An exposed helix rich in acids and amides is an awkward thing to grip. Its polar side chains are already well served by water, so a binder must repay any hydration it strips away while making use of the little nonpolar surface available. Such is the site here, on the protein SlyX homolog of Vibrio vulnificus, and the binder is an antibody Fv.

Target sequence: MTEKTIALLENRINDLECQVAFQEQTIEELNDALTQQQLLIAKMQDQMKYVVGKMKNMDSSNMVDPAKEPPPPHY

Starting design: VH: EVQLLESGGGLVQPGGSLRLSCAASGFTFSSYIMSWVRQAPGKGLEWVSSISHSGDTTYYADSVKGRFTISRDNSKNTLYLQMNSLRAEDTAVYYCARIYFSAKYGTFDIDVWGQGTTVTVSS VL: QAVLTQPASLSASPGASASLTCTLRSGINVGKYTIYWYQQKPGSPPQYLLRYKSDSDKQQGSGVPSRFSGSKDASANAGILLISGLQSEDEADYYCMITDAADYVFGGGTKLTVL

Predicted starting complex, target first:
């Protein structure tokens, strides 16, 4: 290995290490974004379960057969 | 002694071209990323362009992409910036900048700046 | 929405401390970034002061006095340059910077006046 060849190889290693550093930062940023999206999806799923539950309660409480309606309480 | 000396600035009309040079001395030029950073009169710093150690990979700010070309000649220890289709907003002092990349820390230190060369784009 | 926001000016007395902030925009976490700081005096190029990511990942620039230090305020999503024991020669413009992959992003700068 000549000194010139060693210098060229070191130059290429430096460039490759920079590219790895850029890629590592991009991967970390994508991972953070994915994590935030997963948290949002979980929150939306919880909100959907709440809305569906409210709709089921609304159907149950508002759809009472008049023949089965209890008499008014005496207070 | 580490030195960066810019040249090639001047007065040019809109649509014109200039080529900036930066002569480096006192360090192993090919061991560093090189960059251009500009500063419009009375304004802050704006990164323009960077070039990898080998010169094979180049990066540009959106404001100059397609109009400016960075290059380096490691055998001459010289950094270049070809500026085409110049606009009034390109008026600035242009600094040659040396960047030390640390693989261990993933850091990009602009550790040496030149004195700058002035580009004025005016009718 | 600017990526980095710095106050345009700050004043402090000789011998006091100045705390210069560099606020990252919403959606960018200051904890993940190294904050680089530069000093520029009138008529001169900028000079590297220091970088700070964490107490175990920081560096003082060559010849930069120890009264300059970096830190972060996570609740404000900001990098901080602390200058203690202010001297008249500290009157300058101060820029913060981050890297975003291959891009270099500067703040707008803060003019520090020492009265």
């Amino acid at each position: 290995m000549t000194e010139k060849t060693i210098a060229l190889l070191e130059n290429r290693i430096n460039d490759l290490e920079c590219q790895v550093a850029f890629q590592e930062q991009t991967i970390e940023e994508l991972n953070d974004a994915l994590t935030q999206q997963q948290l949002l999806i979980a929150k939306m799923q919880d909100q959907m379960k709440y809305v569906v539950g409210k709709m089921k309660n609304m159907d149950s409480s508002n759809m009472v057969d008049p023949a089965k309606e209890p008499p008014p309480p005496h207070y | 002694e580490v030195q960066l000396l810019e040249s090639g600035g001047g007065l040019v009309q809109p649509g014109g071209s200039l080529r900036l040079s930066c002569a480096a001395s006192g360090f192993t030029f090919s061991s560093y990323i090189m960059s251009w950073v500009r500063q419009a009169p009375g304004k802050g710093l704006e990164w323009v362009s960077s070039i990898s150690h080998s010169g094979d990979t180049t990066y540009y700010a959106d404001s100059v992409k397609g109009r400016f070309t960075i290059s380096r000649d490691n055998s001459k220890n010289t950094l270049y910036l070809q500026m085409n289709s110049l606009r009034a907003e390109d008026t600035a002092v242009y600094y040659c900048a040396r960047i030390y990349f640390s693989a261990k820390y993933g850091t990009f230190d602009i550790d040496v700046w030149g004195q700058g060369t002035t580009v004025t784009v005016s009718s | 929405q600017a990526v980095l926001t710095q106050p345009a000016s700050l004043s402090a007395s000789p011998g006091a401390s100045a705390s210069l902030t560099c606020t990252l925009r919403s959606g960018i976490n200051v904890g993940k970034y190294t904050i680089y700081w530069y000093q520029q005096k009138p008529g001169s190029p900028p000079q590297y002061l220091l970088r700070y990511k964490s107490d175990s990942d920081k560096q003082q620039g060559s010849g930069v006095p120890s009264r300059f230090s970096g830190s972060k305020d996570a609740s404000a999503n900001a990098g901080i340059l602390l200058i203690s024991g202010l001297q008249s020669e500290d009157e300058a413009d101060y820029y913060c910077m981050i890297t975003d992959a291959a891009d270099y992003v500067f703040g707008g700068g803060t003019k520090l006046t020492v009265l």

All structures and binding outcomes described here are computed predictions, not measurements. Numbering runs sequentially along each chain. Antibody residues are labelled heavy-chain or light-chain, and unlabelled residues belong to the target.

At the outset, heavy-chain His53 and Ser54 hydrogen-bond to Asp15. Heavy-chain Ile33, Tyr59, Phe101 and Phe108, with light-chain Ala102, cover the nonpolar patch of Cys18, Ala21 and Phe22. Farther along, the light chain meets Gln25, Glu28 and Glu29. Each trial modifies the best design so far, called the parent, and is judged against it.

Trial 1 makes heavy-chain I33L+H53S+Y59F+A103R, and the predicted effect is negative. The original residues touch Cys18, Asn14 and Asp15, Phe22, and Glu17, respectively. The variant cannot be placed reliably on the helix, so there are no new contacts to show which substitution is responsible.

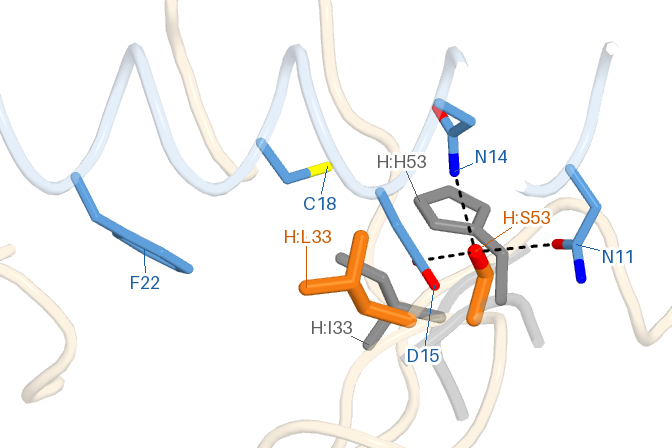
Heavy-chain H53S+I33L near target Asn14, Asp15 and Cys18, with old side chains gray, new ones orange and target residues blue. Dashes in these pictures mark polar contacts in a single prediction; a bond that most other predictions lack is treated as absent in the text.

Trial 2, light-chain T99S+D100R+A102P, is predicted to be advantageous. Light-chain Asp100 holds a negative charge beside Glu29, whereas arginine forms a salt bridge with it. The serine keeps the backbone hydrogen bond to Gln25, and the proline takes over the contact with Phe22. Turning repulsion into attraction is the likeliest explanation, though it is not tested alone. This design becomes the parent.

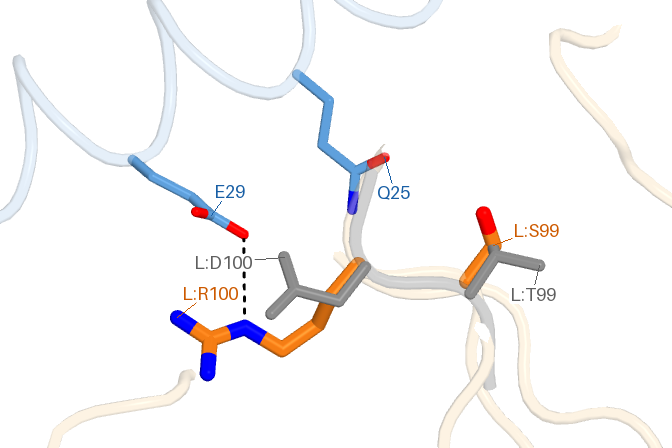
Light-chain D100R+T99S beside target Gln25 and Glu29.

Trial 3 introduces heavy-chain S52L+H53Y+S102D + light-chain A101G, with a positive predicted effect. Heavy-chain Ser52 only grazes Asp15, while leucine lies against Asp15, Cys18 and Gln19. The tyrosine trades histidine's side-chain hydrogen bond to Asp15 for packing, and heavy-chain Asp56 no longer sits close to that acid. The new aspartate makes no lasting contact, and the glycine gives up packing but keeps its backbone bond to Gln25. Fuller coverage around Cys18 plausibly helps, and all four substitutions carry forward.

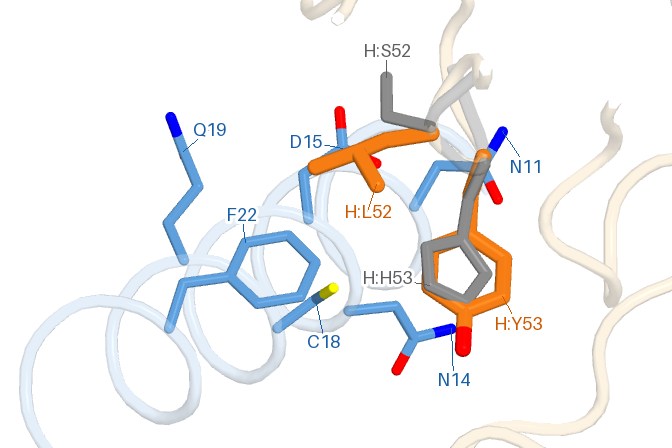
Heavy-chain H53Y+S52L with target Asn14, Asp15, Cys18 and Gln19.

Trial 4, heavy-chain I33Y+L52Y+F108T + light-chain P102S, is predicted to be severely damaging. Every replaced residue touches Cys18 or Phe22, and no credible complex emerges. The tyrosines may crowd this patch while threonine and serine cover it poorly.

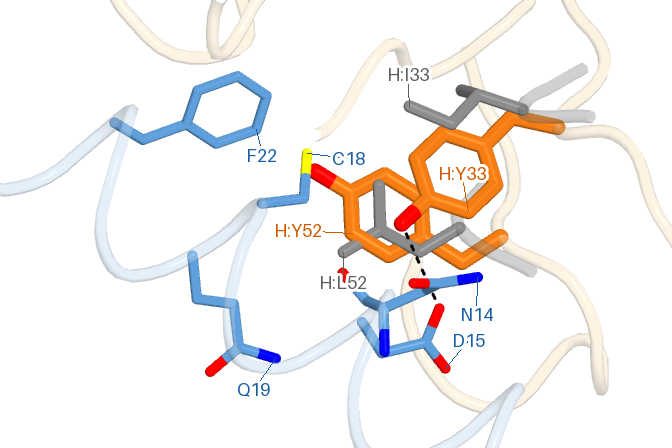
Heavy-chain L52Y+I33Y near target Asp15, Cys18 and Gln19.

Trial 5 combines heavy-chain Y105D+G106K + light-chain S99T and is predicted to be tolerated, without displacing the parent. Unlike glycine, the lysine reaches Ala21 and forms a salt bridge with Glu24. The threonine preserves the Gln25 backbone bond, and heavy-chain position 105 has no stable contact either way. An exposed salt bridge may barely repay its desolvation, or the added aspartate may offset it.

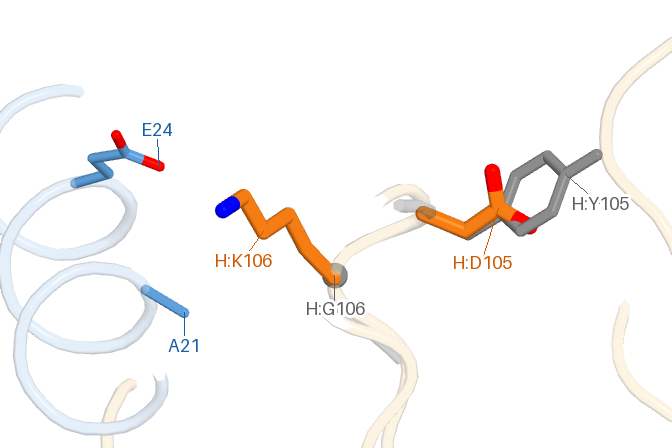
Heavy-chain G106K+Y105D with target Ala21 and Glu24.

For trial 6, heavy-chain I33Y+S54N+F108M + light-chain P102F, the predicted effect is strongly negative. In the parent, heavy-chain Ser54 hydrogen-bonds to Asp15 and the other three residues cover Cys18 and Phe22. The replacements at that patch remain largely hydrophobic, so shape may matter too, but there is no dependable structure to confirm it.

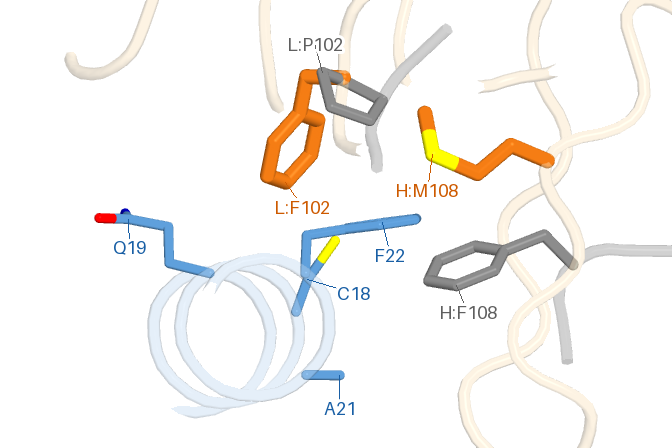
Light-chain P102F + heavy-chain F108M around target Cys18, Ala21 and Phe22.

Trial 7 makes heavy-chain Y53H+G106R + light-chain Y33R+G101A, and the predicted effect is neutral. The histidine regains its hydrogen bond to Asp15, and the arginines pair with Glu24 and Glu29. However, the alanine exchanges the Gln25 backbone bond for packing, and light-chain Lys32 loses its salt bridge to Glu28. Gains and losses appear to cancel, and the parent stays.

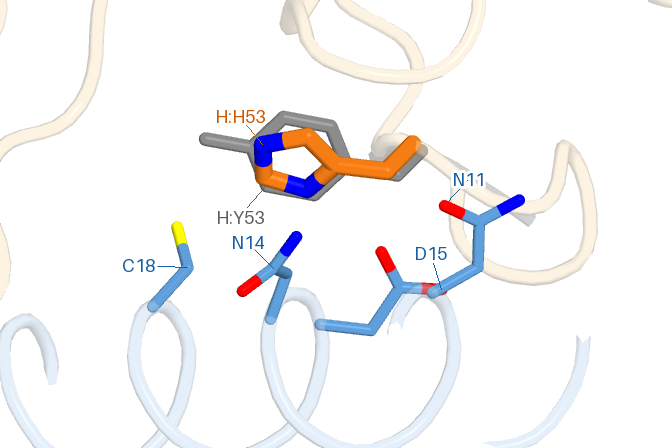
Heavy-chain Y53H beside target Asn11, Asn14 and Asp15.

Trial 8, heavy-chain Y53Q + light-chain K32F+G101A, is predicted to be damaging. Light-chain Lys32 bridges to Glu28 and Asp32, whereas phenylalanine merely rests against Asp32. The glutamine loses tyrosine's packing against Asp15, and the alanine touches Phe22 but drops the Gln25 bond. Leaving acids without a charged partner is a reasonable suspect.

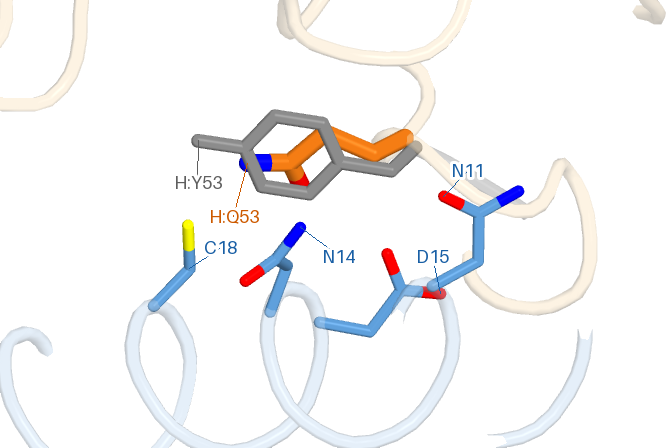
Heavy-chain Y53Q beside target Asn11, Asn14 and Asp15.

Trial 9 brings in heavy-chain L52M+Y53P+A103L + light-chain I28R, with a large negative predicted effect. Of the replaced residues, only heavy-chain Leu52 and Tyr53 steadily touch the target. Proline restricts the backbone and could distort their loop where it holds Asp15, although the variant's placement is too uncertain to tell.

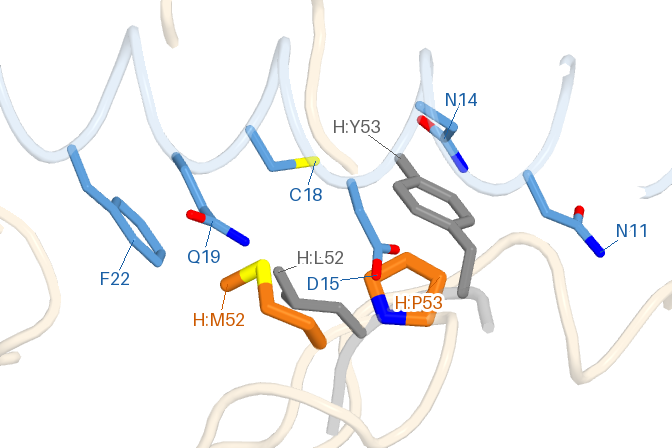
Heavy-chain L52M+Y53P near target Asn14, Asp15, Cys18 and Gln19.

Trial 10, heavy-chain G106K + light-chain I28L+S99T, is predicted to be slightly advantageous and becomes the parent. As in trial 5, the lysine adds contact with Ala21 and a salt bridge to Glu24, while the threonine keeps the Gln25 bond. The two variants differ only at heavy-chain position 105 and light-chain position 28. Neither position steadily touches the target, so direct contacts there do not explain the small difference.

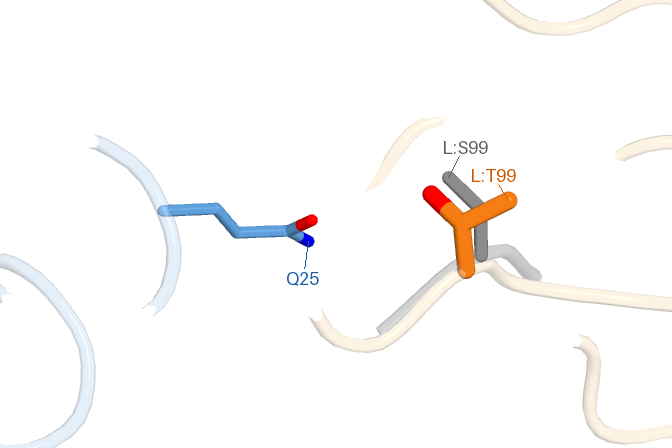
Light-chain S99T beside target Gln25.

In trial 11, heavy-chain L52Y+Y53H+K106F has a strongly negative predicted effect. No trustworthy arrangement is found. Phenylalanine cannot replace lysine's salt bridge to Glu24, and, as in trial 4, tyrosine may be too bulky for leucine's place against Asp15, Cys18 and Gln19.

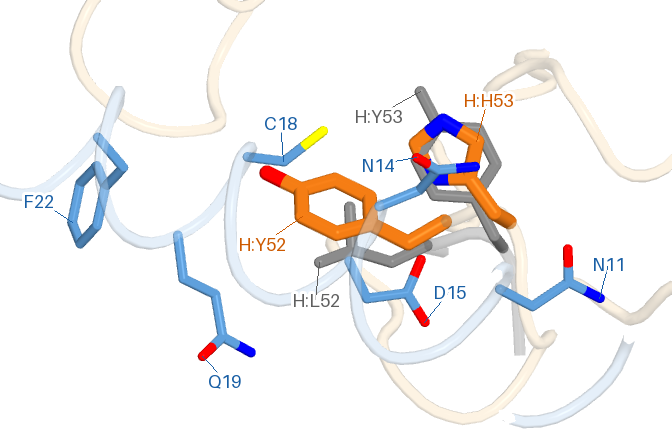
Heavy-chain Y53H+L52Y with target Asp15, Cys18 and Gln19.

Trial 12 restores starting residues through heavy-chain L52S+Y53H + light-chain P102A and is predicted to be damaging. Serine and histidine both hydrogen-bond to Asp15, and alanine still touches Phe22, but leucine's packing disappears, as does tyrosine's against Asn11 and Asp15. Added polar bonds, which must compete with water, apparently fail to make up for the lost coverage.

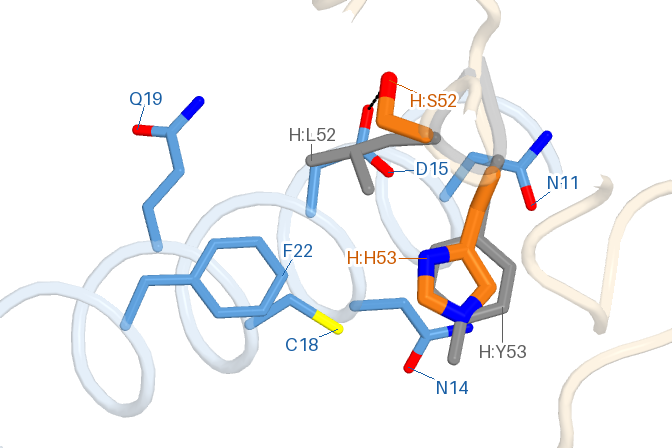
Heavy-chain Y53H+L52S near target Asn11, Asp15 and Cys18.

Trial 13 tests heavy-chain L52S+Y53H + light-chain Y33R+P102A, and the predicted effect is again negative. The arginine turns a hydrogen bond with Glu29 into a salt bridge, but the serine hardly reaches Asp15, and light-chain Gly101 loses its Gln25 bond. As in trial 7, light-chain Lys32 loses its bridge to Glu28, suggesting that the adjacent positive charges interfere with each other.

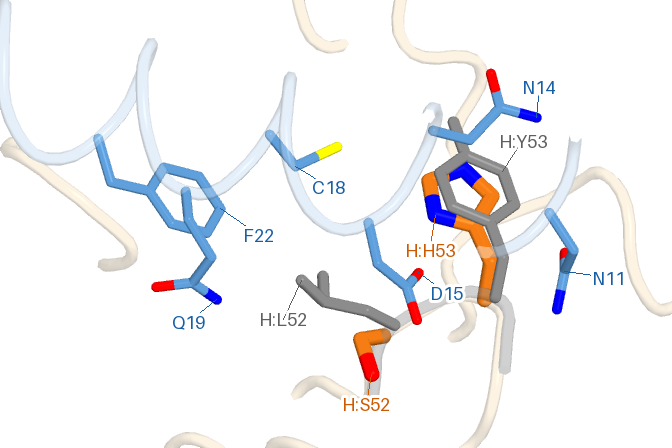
Heavy-chain Y53H+L52S with target Asn14, Asp15 and Gln19.

Trial 14, light-chain L28I+G101A+P102A, is predicted to be tolerated, and the parent is kept. Both alanines touch Phe22, the Gln25 backbone bond survives, and the isoleucine makes no stable contact. Light-chain Pro102 thus seems dispensable, which points to the heavy-chain substitutions as the cause of the losses in trials 12 and 13.

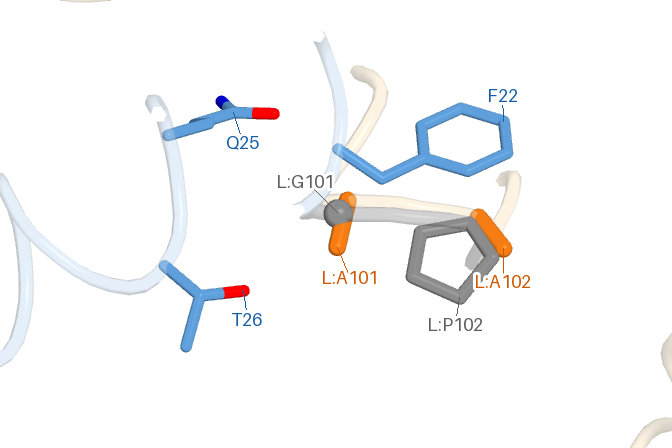
Light-chain G101A+P102A beside target Phe22, Gln25 and Thr26.

With heavy-chain Y53H+F101I+F108W, trial 15 has a slightly negative predicted effect. Heavy-chain Phe101 spans Glu17, Cys18 and Ala21, while isoleucine only brushes Cys18. The histidine bonds to Asp15, but the Glu24 salt bridge is lost. The tryptophan retains Cys18 and Phe22 and also reaches Ala21, perhaps softening the cost.

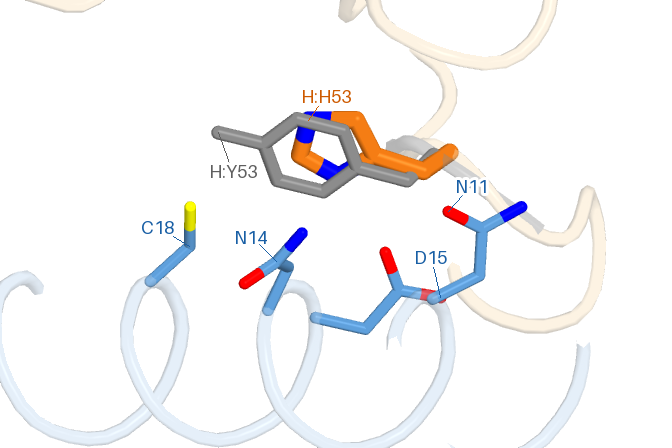
Heavy-chain Y53H near target Asn11, Asp15 and Cys18.

Trial 16, heavy-chain S30T+L52H+F108Y + light-chain P102T, is predicted to be highly damaging. Heavy-chain Ser30 only skims Asn11, but the other replaced residues cover Cys18 and Phe22. Each replacement there brings a polar group that could be costly to bury, though no reliable structure is available to check this.

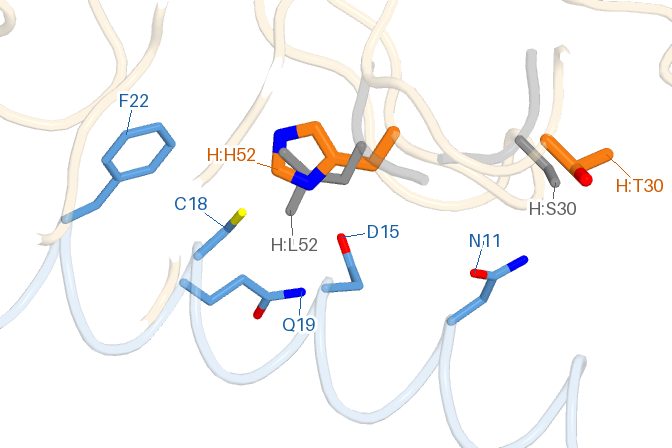
Heavy-chain L52H+S30T with target Asn11, Asp15 and Cys18.

Trial 17 makes heavy-chain Y53S+F101W + light-chain R100H, and its predicted effect is negative. The tryptophan keeps phenylalanine's contacts and adds a hydrogen bond to Asn14. The serine bonds to Asp15 but sheds tyrosine's packing, and the mostly uncharged histidine offers Glu29 a hydrogen bond and packing in place of a salt bridge. Either loss could account for the result.

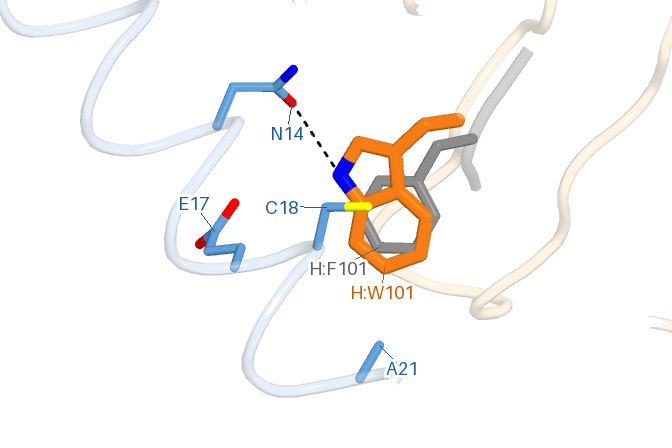
Heavy-chain F101W among target Asn14, Glu17, Cys18 and Ala21.

Trial 18, heavy-chain L52S+Y53H+K106G + light-chain P102A, is predicted to be damaging. The alanine maintains contact with Phe22, but packing around Asp15 thins as in trial 12, and the glycine abandons Ala21 and Glu24. The recurring loss supports a role for heavy-chain Leu52 and Tyr53 together, and probably for the leucine especially, since histidine is tolerated in trial 7.

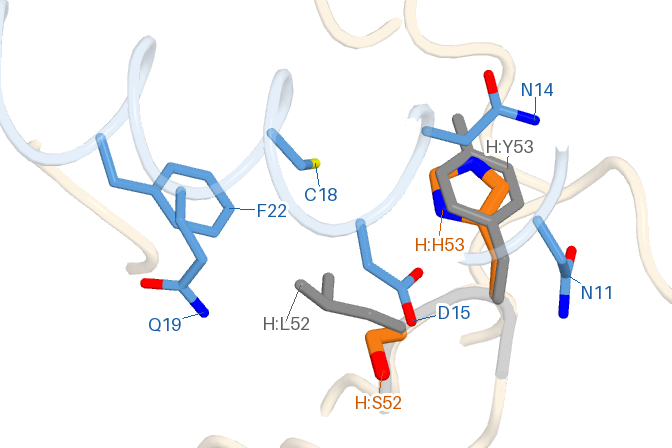
Heavy-chain Y53H+L52S beside target Asp15, Cys18 and Gln19.

The best design overall is that of trial 10, carrying heavy-chain S52L+H53Y+S102D+G106K + light-chain I28L+D100R+A101G+A102P. It is predicted to bind far better than the starting design, with moderate confidence in the modelled interface.

Final design: VH: EVQLLESGGGLVQPGGSLRLSCAASGFTFSSYIMSWVRQAPGKGLEWVSSILYSGDTTYYADSVKGRFTISRDNSKNTLYLQMNSLRAEDTAVYYCARIYFDAKYKTFDIDVWGQGTTVTVSS VL: QAVLTQPASLSASPGASASLTCTLRSGLNVGKYTIYWYQQKPGSPPQYLLRYKSDSDKQQGSGVPSRFSGSKDASANAGILLISGLQSEDEADYYCMITRGPDYVFGGGTKLTVL

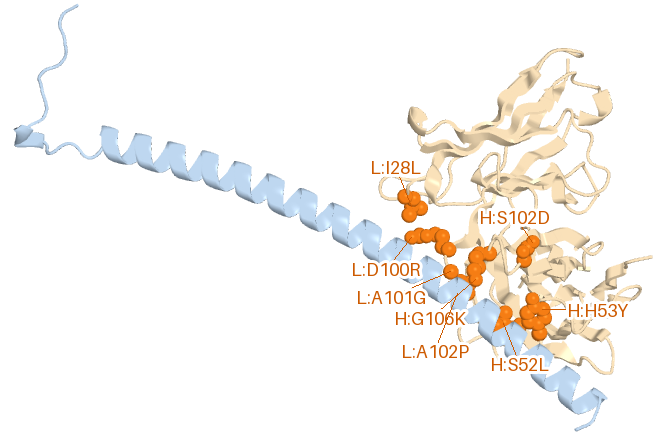
The whole final complex, with the target pale blue, the binder pale orange and side chains that differ from the start as orange spheres.

For this target, the predictions favor a fitted nonpolar center with polar partners on either side. Heavy-chain Leu52, Tyr59 and large aromatic residues at heavy-chain positions 101 and 108 cover Cys18, Ala21 and Phe22, helped by proline or alanine at light-chain position 102. On one side, heavy-chain Tyr53 supplies packing and heavy-chain Ser54 hydrogen-bonds to Asp15. On the other, light-chain positions 99 and 101 make backbone bonds to Gln25, and positive side chains meet the acids: light-chain Arg100 at Glu29, light-chain Lys32 at Glu28 and Asp32, and, with less evident benefit, heavy-chain Lys106 at Glu24.

The predictions disfavor designs with an acid facing Glu29, serine or a ring at heavy-chain position 52, or several simultaneous changes of shape and polarity over Cys18 and Phe22. Because substitutions always come in groups here, these preferences are inferences. Together they suggest preserving the central packing first, since extra hydrogen bonds and salt bridges do not reliably improve predicted binding.